Sequence variants of a nanobody against a Paenibacillus MPN domain-containing protein

The target is an MPN domain-containing protein from Paenibacillus, possibly a single domain of it: MTAFQGNLQPIKLNASVQQALGKHMLTCYPHEACGVLLGAAAAGGMRIDRYLPMRNVAPDPLHAFVPDPQEWVAALYLKPAPVGIFHSHPHTAPWPSSADIRGLSSLGAEFQVYLIGSPGLSSSAPRLNGFLIGRHLDANGKPSCTLLQSTLTLC

The starting binder is a nanobody, numbered sequentially along its chain: QVQLVESGGGMVQPGGSLRLSCAASGFTPSWVAMSWVRRAPGKGPEWVSTIWDDGITKDYADSVKGRFTISRDNAKNTLYLQMNSLKPEDTALYYCAKFILYGGIFSQYWGQGTQVTVSS

Predicted structure:
Amino acid sequence: MTAFQGNLQPIKLNASVQQALGKHMLTCYPHEACGVLLGAAAAGGMRIDRYLPMRNVAPDPLHAFVPDPQEWVAALYLKPAPVGIFHSHPHTAPWPSSADIRGLSSLGAEFQVYLIGSPGLSSSAPRLNGFLIGRHLDANGKPSCTLLQSTLTLC
Amino acid sequence: QVQLVESGGGMVQPGGSLRLSCAASGFTPSWVAMSWVRRAPGKGPEWVSTIWDDGITKDYADSVKGRFTISRDNAKNTLYLQMNSLKPEDTALYYCAKFILYGGIFSQYWGQGTQVTVSS
């Protein structure tokens, strides 16, 4: 038994999802790309089966994203149901900000996966980081959310 | 802690009018959009209309264009939906949604809804 195998459950992406995320980031560059992730929990982690790209209708799409509300509402009706959200950082590394964490509390409990991507520089490959949404109570008994980095596995 | 409370629903005959209100409280909005979304019996959610922070940029579902008007009073942090020429198919639970833009991150908040019933 390998010591310290208490890692979070992995996030499993099929190749078509990885390709769709990468293509969407490049198509939207220099604007933030955004969309939802469809899939399900499975033994051994969260499986992502489909990426649904959405228009970014933020007033300043270079530095922010707002998924088109019409497309967002339609996605809530899909099968398989949305289990995650994605957006890109076209100008910074794909790590969550404090603002990213603050926004988590508004997502319904069905949202368990958060992917952040960065299109690479011309000499660098694109990057993608996966996070699980941790929901708990803080010291005062109030709901709190965190992003917990997990391993991305191609499947 | 954004809280949204809808009001103004009720029963009305076809061709009638109603005005819905949504009072938002909590953190002062920055770059936000607010929307009306409805759920008819036995159906999934249907987006109705959106207004952005500028109070000028608006969009409507094709099914309500020309009949519904979205507006916002930023000073009062209140969203409105004026519904004219109501039809039986407009019968639904109407929700206010607030879309938060903070540090490049999308977040959403929903109210509990107000019932609109259009019948003779």
């Amino acid at each position: 038994m390998t010591a310290f195998q208490g890692n979070l459950q992995p996030i499993k992406l099929n190749a078509s999802v990885q390709q769709a995320l990468g293509k969407h980031m490049l198509t939207c560059y220099p604007h933030e790309a955004c969309g939802v992730l469809l899939g399900a929990a499975a033994a051994g982690g969260m499986r992502i089966d489909r990426y649904l790209p959405m228009r970014n209708v933020a007033p300043d799409p270079l530095h922010a994203f707002v998924p088109d509300p019409q497309e967002w509402v339609a996605a809530l009706y899909l099968k398989p149901a949305p289990v995650g959200i994605f957006h890109s950082h076209p100008h910074t590394a794909p790590w969550p900000s404090s603002a990213d964490i603050r926004g988590l509390s508004s997502l319904g409990a069905e949202f368990q996966v958060y992917l952040i991507g960065s299109p690479g520089l011309s000499s660098s490959a694109p990057r993608l980081n996966g996070f699980l949404i941790g929901r708990h109570l803080d010291a005062n008994g109030k709901p709190s959310c965190t992003l917990l980095q997990s391993t991305l596995t191609l499947c | 802690q954004v809280q949204l409370v809808e009001s103004g629903g009720g029963m009305v005959q076809p061709g009638g009018s109603l005005r819905l209100s949504c009072a938002a409280s909590g953190f002062t909005p920055s770059w936000v959009a607010m929307s009306w979304v409805r759920r008819a019996p036995g159906k999934g959610p249907e987006w109705v209309s959106t207004i952005w922070d500028d109070g000028i940029t608006k969009d409507y579902a094709d099914s309500v264009k020309g009949r519904f008007t979205i507006s916002r009073d930023n000073a009062k942090n209140t969203l409105y939906l004026q519904m004219n020429s109501l039809k039986p198919e407009d019968t639904a639970l109407y929700y206010c949604a607030k879309f938060i833009l903070y540090g490049g991150i999308f977040s959403q908040y929903w109210g509990q809804g107000t019932q609109v019933t259009v019948s003779s």

All structures described here, and all gains, losses and neutral effects, are computational estimates rather than measurements.

(1) The predicted change in binding for W52N with S107Q is a decrease relative to the starting design. The mutations replace an aromatic ring in CDR2 with a small amide and lengthen a polar side chain in CDR3. Neither design can be placed reliably on the target, so contacts cannot explain the difference, and the starting design is retained.

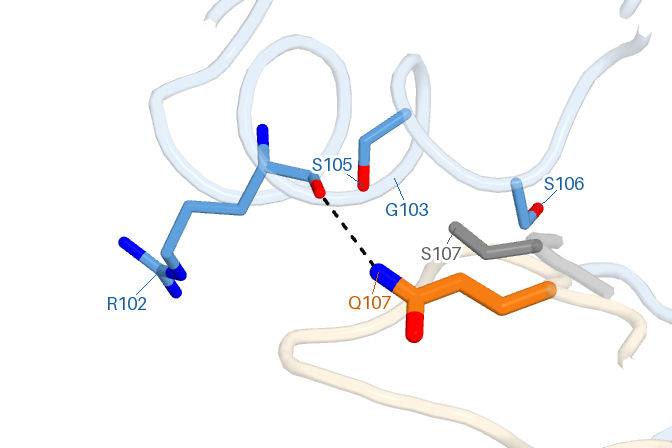
S107Q is shown with target Arg102, Gly103 and Ser106, with the old side chain in gray, the new one in orange and target residues in blue. The close-ups each come from a single predicted structure, whose polar contacts are dashed; the description keeps to bonds found in a majority of the models.

(2) Adding L101D to the starting design is expected to make binding weaker. A hydrophobic CDR3 side chain becomes a carboxylate, which is generally costly to bury, although without a dependable model of either complex this explanation is conjecture. The mutation is dropped.

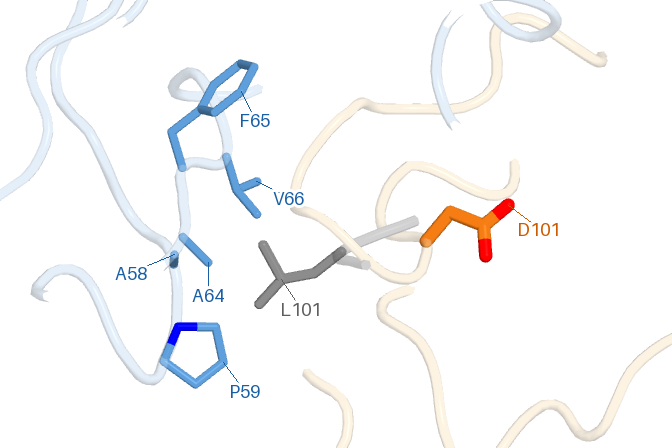
L101D is shown with target Pro59, Ala64, Phe65 and Val66.

(3) If I105S is made, the binder is predicted to bind far better, and it now takes up a well-defined position on the target. In CDR3, Ser105 hydrogen-bonds to the backbone of target Ala99 and Gly103 and rests against Ala99 and Arg102. A small hydroxyl-bearing residue plausibly suits this helical stretch because it can approach the main chain and form bonds unavailable to an isoleucine side chain. This becomes the best design so far.

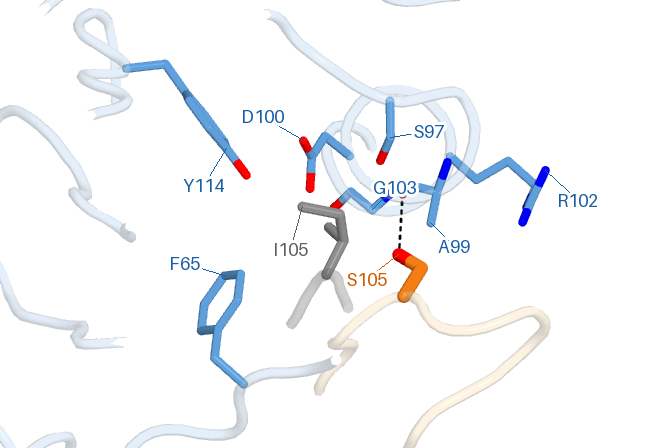
I105S is shown with target Ala99, Asp100, Arg102 and Gly103.

(4) L101W with Q108W, both within CDR3, strongly disfavors binding in the prediction. In the best design so far, binder Leu101 lies against target Ala64 and Val66, while binder Gln108 touches and hydrogen-bonds to target Trp72. The variant has no reliable placement. One or both indole rings may be too large for these sites, and neither is kept.

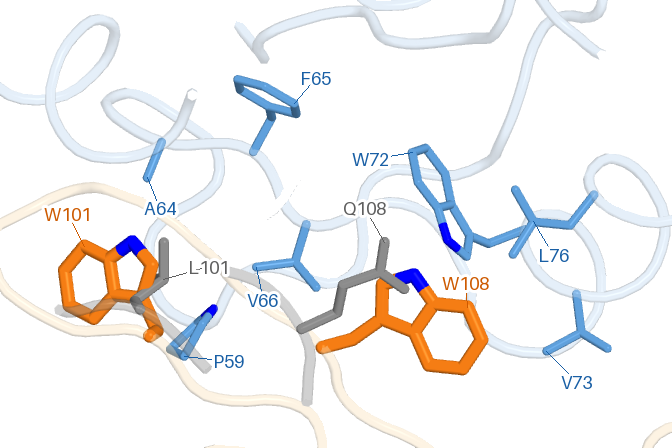
L101W and Q108W are shown with target Ala64, Val66, Trp72 and Leu76.

(5) For L101M with F106T, the computed result is a large decrease in binding, and the bound arrangement becomes uncertain. Binder Phe106 otherwise sits against a hydrophobic patch formed by target Phe65, Val66, Pro67 and Trp72. Threonine is probably too small and polar to cover it, though methionine may also disturb the adjacent contacts of binder Leu101. Both mutations are discarded.

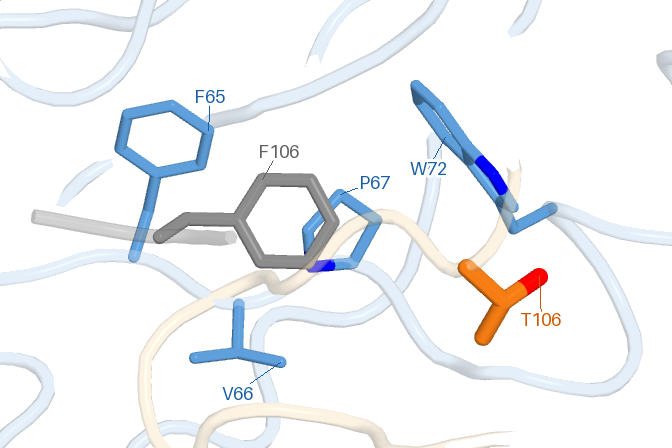
F106T, laid onto the earlier design's pose, is shown with target Phe65, Val66, Pro67 and Trp72.

(6) Adding D53G and S105E is expected to make binding much weaker, and no trustworthy complex emerges. Binder Asp53 only grazes target Pro59, whereas binder Ser105 bonds to the target backbone. A long, charged glutamate in that close-fitting site is the likelier cause, but added CDR2 flexibility from glycine cannot be excluded. The best design so far is unchanged.

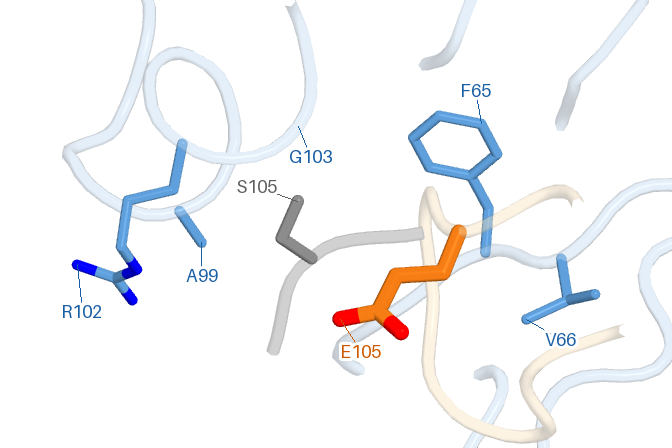
S105E, laid onto the earlier design's pose, is shown with target Ala99, Arg102 and Gly103.

(7) If F99L is made, the binder is predicted to bind far worse and loses its defined position. Binder Phe99, in CDR3, contacts target Pro69 and Trp72. Because leucine is also hydrophobic and is the only change, the result suggests that the size or flat face of phenylalanine matters against these rings. Phe99 is retained.

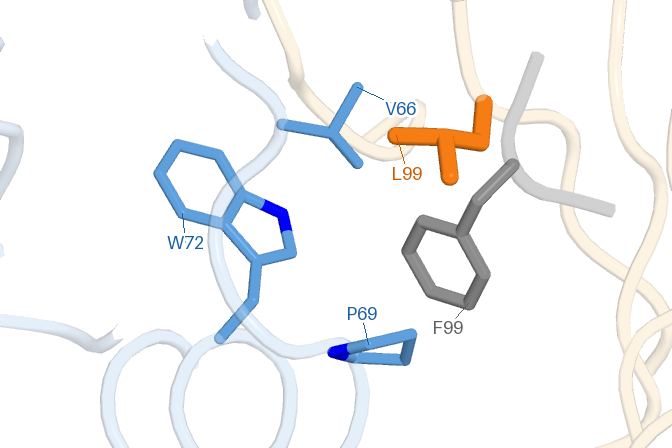
F99L is shown with target Val66, Pro69 and Trp72.

(8) W52Y in CDR2 with Q108V in CDR3 favors binding in the model. Binder Tyr52 keeps the contact with target Val57 but gives up Pro69, which binder Thr50 now meets. Binder Val108 stays against target Trp72 without the former hydrogen bond, and its backbone bonds to target Ser106. Binder Phe99 and Phe106 also reach target Val66 and Ile85, respectively, while the backbone of binder Gly103 loses its bond to target Arg102. Closer nonpolar packing may explain the gain, which cannot be assigned to either mutation alone. Both join I105S in the best design so far.

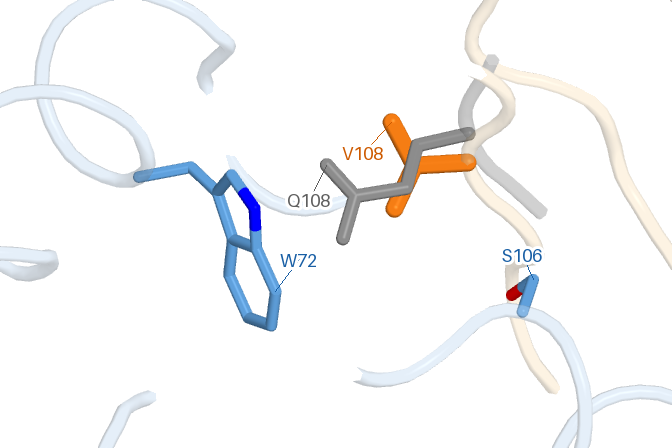
Q108V is shown with target Trp72 and Ser106.

(9) The predicted change in binding for G104R is essentially none. Binder Gly104 only brushes target His63, Ala64, Phe65, Ala99 and Asp100, whereas arginine lies against His63 and Ala64. There appears to be room for a large side chain, although the cost of immobilizing a flexible, charged one may cancel the added contact. The mutation is not carried forward.

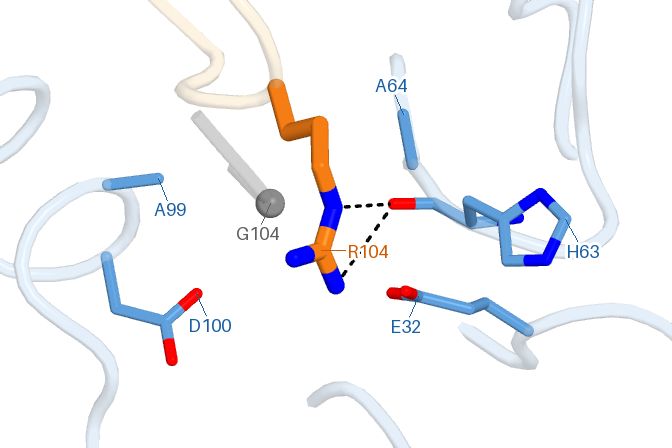
G104R is shown with target Glu32, His63, Ala64 and Asp100.

(10) Adding G104F and F106Y is expected to weaken binding greatly, leaving no dependable bound structure. Since binder position 104 accepts arginine, suspicion falls on position 106, where tyrosine would bring a hydroxyl into the nonpolar site around target Phe65, Pro67, Trp72 and Ile85. The paired change cannot confirm this, and both mutations are set aside.

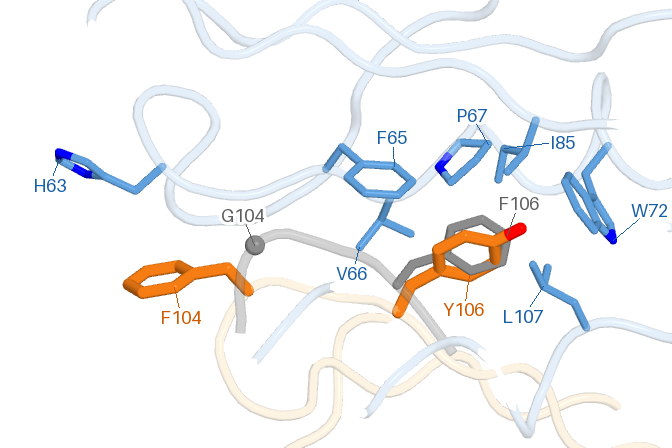
G104F and F106Y are shown with target His63, Phe65, Trp72 and Ile85.

(11) If S107F and V108N are made, the binder is predicted to bind worse. Binder Phe107 lies against target Arg102, Gly103 and Ser106, a surface the serine scarcely reaches, and binder Asn108 adds hydrogen bonds to target Trp72 and Ser106. Binder Gly103 and Trp110 also gain contacts, but Phe99, Phe106 and Tyr109 lose theirs with target Val66, Ile85 and Ser106, respectively. The new bonds may not repay the lost packing and the removal of water from an amide. Neither mutation is kept.

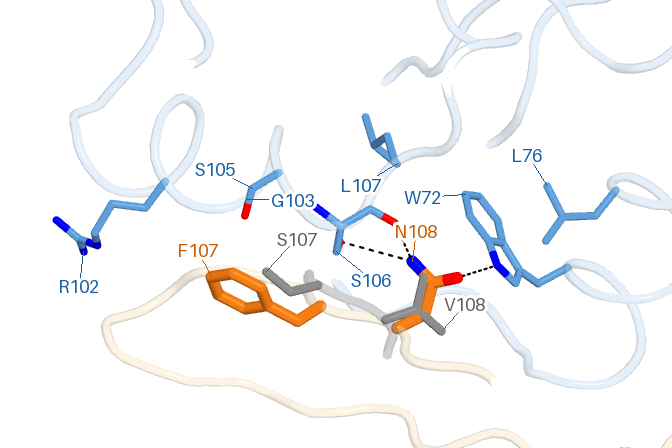
S107F and V108N are shown with target Trp72, Arg102, Gly103 and Ser106.

(12) T50D in CDR2 with S105I in CDR3 strongly disfavors predicted binding. Binder Asp50 still touches target Pro69 but brings a negative charge close to target Asp68. Binder Ser105, which hydrogen-bonds to target Asp100 in the best design so far, gives way to an isoleucine that merely rests on target Ala99 and Gly103. Contacts with target Ile85 and Ser106 are lost as well. Charge repulsion and the missing hydroxyl may both contribute, the latter in agreement with design 3. The pair is dropped.

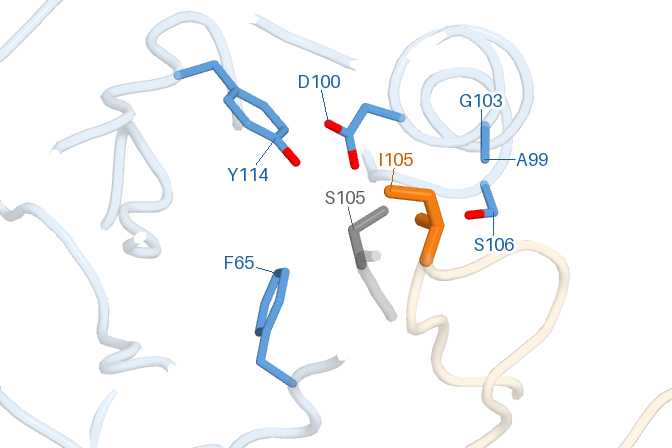
S105I is shown with target Ala99, Asp100 and Gly103.

(13) For Y102D with G104Y, the computed result is an increase in binding. At binder position 102, packing against target Arg102 is exchanged for a backbone hydrogen bond to it. Binder Tyr104 covers target His63 and Ala64, which glycine hardly engages. Binder Ser105 regains contact with target Arg102, while binder Phe106 parts from target Ile85. The added ring surface and an acidic group near arginine are both plausible benefits, but their effects are not separated. Both mutations enter the best design so far.

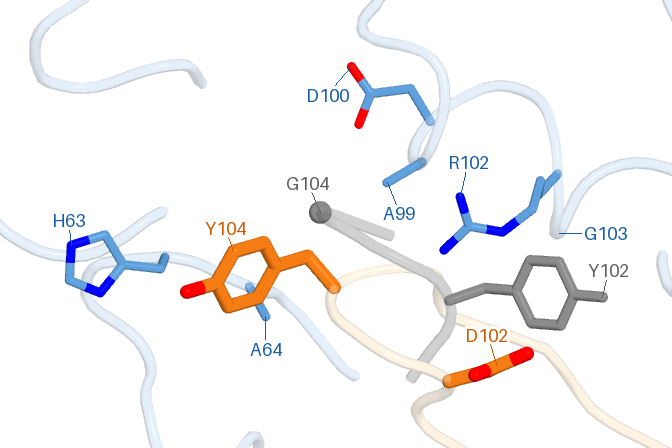
Y102D and G104Y are shown with target His63, Ala64 and Arg102.

(14) Adding Y52W and G103N is expected to leave binding about the same. Binder Trp52 reaches target Pro69 as well as Val57, and the backbone of binder Asn103 bonds to target Arg102, which the glycine only skims. In return, binder Thr50 loses target Pro69 and binder Tyr104 loses target Ala64. Gains and losses seem to balance, and the best design so far stands.

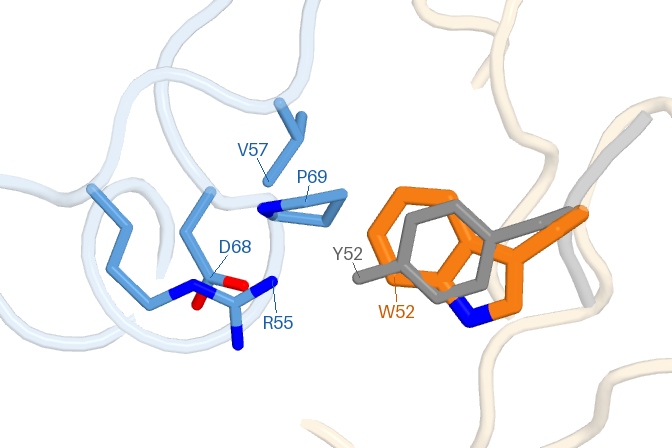
Y52W is shown with target Arg55, Val57, Asp68 and Pro69.

(15) If Y104F and F106L are made, the binder is predicted to bind worse. Both new side chains keep their predecessors' partners. Binder Asp102 trades its backbone bond to target Arg102 for a salt bridge, and binder Ser105 gains a bond to target Asp100 while losing its bond to Ala99 and its contact with Arg102. These shifts do not clearly explain the decline, though leucine may fill the hydrophobic patch less completely than phenylalanine. Neither mutation is adopted.

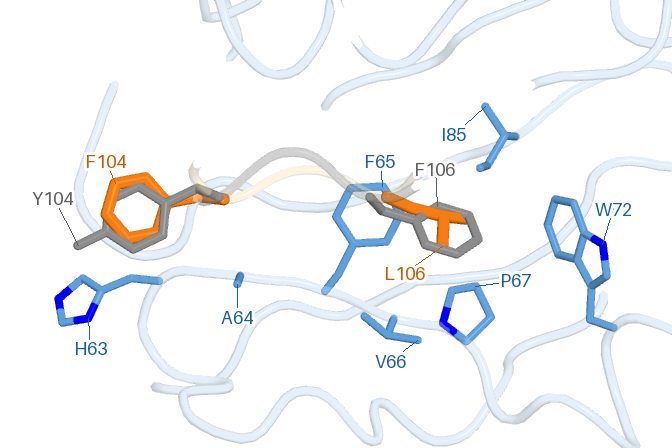
Y104F and F106L are shown with target His63, Ala64, Phe65 and Trp72.

The best design overall is design 13, which carries W52Y, Y102D, G104Y, I105S and Q108V and is predicted to bind far better than the start, with a confidently modelled interface: QVQLVESGGGMVQPGGSLRLSCAASGFTPSWVAMSWVRRAPGKGPEWVSTIYDDGITKDYADSVKGRFTISRDNAKNTLYLQMNSLKPEDTALYYCAKFILDGYSFSVYWGQGTQVTVSS

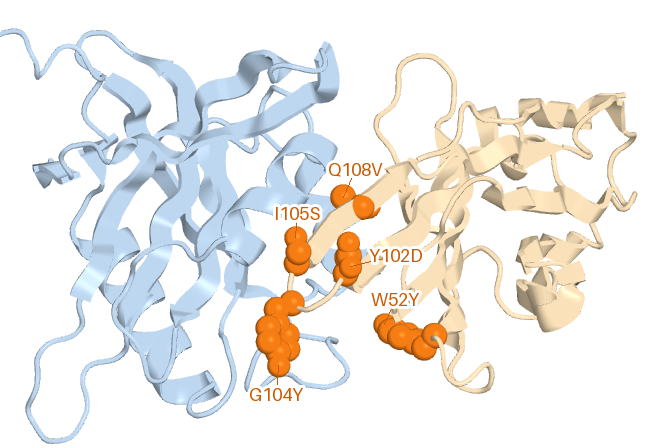
The final complex is shown with the target in pale blue, the binder in pale orange and the side chains that differ from the start as orange spheres.

The predictions favor a binder whose CDR3 covers the largely nonpolar target surface from Ala64 to Trp72. This calls for phenylalanine at binder position 99 and, on the evidence of paired mutations, at 106, with leucine at 101 and a compact hydrophobic residue such as valine at 108. Binder Val32, Thr50 and an aromatic residue at 52 extend the interface over target Val57, Pro59, Val66 and Pro69. The binder's framework residues Val37, Pro45, Trp47 and Trp110 meet target Gln70, Val73, Leu76 and Tyr77, although their importance is untested.

Along the target helix from Ala99 to Ser106, the predictions favor a small hydrogen-bonding side chain at binder position 105, where serine gives the clearest single gain, supported by backbone bonds from binder positions 102 and 108. Position 104 has room for bulk beside target His63 and Ala64, and the preferred design pairs tyrosine there with aspartate at 102.

The models argue against leucine at binder position 99, aspartate at 101 and isoleucine at 105. Less certainly, because the changes come in pairs, they also argue against glutamate at 105, replacing Phe106, tryptophan at 101 or 108, and an acidic residue at 50 beside target Asp68. Extra hydrogen bonds or a new salt bridge do not by themselves ensure better predicted binding.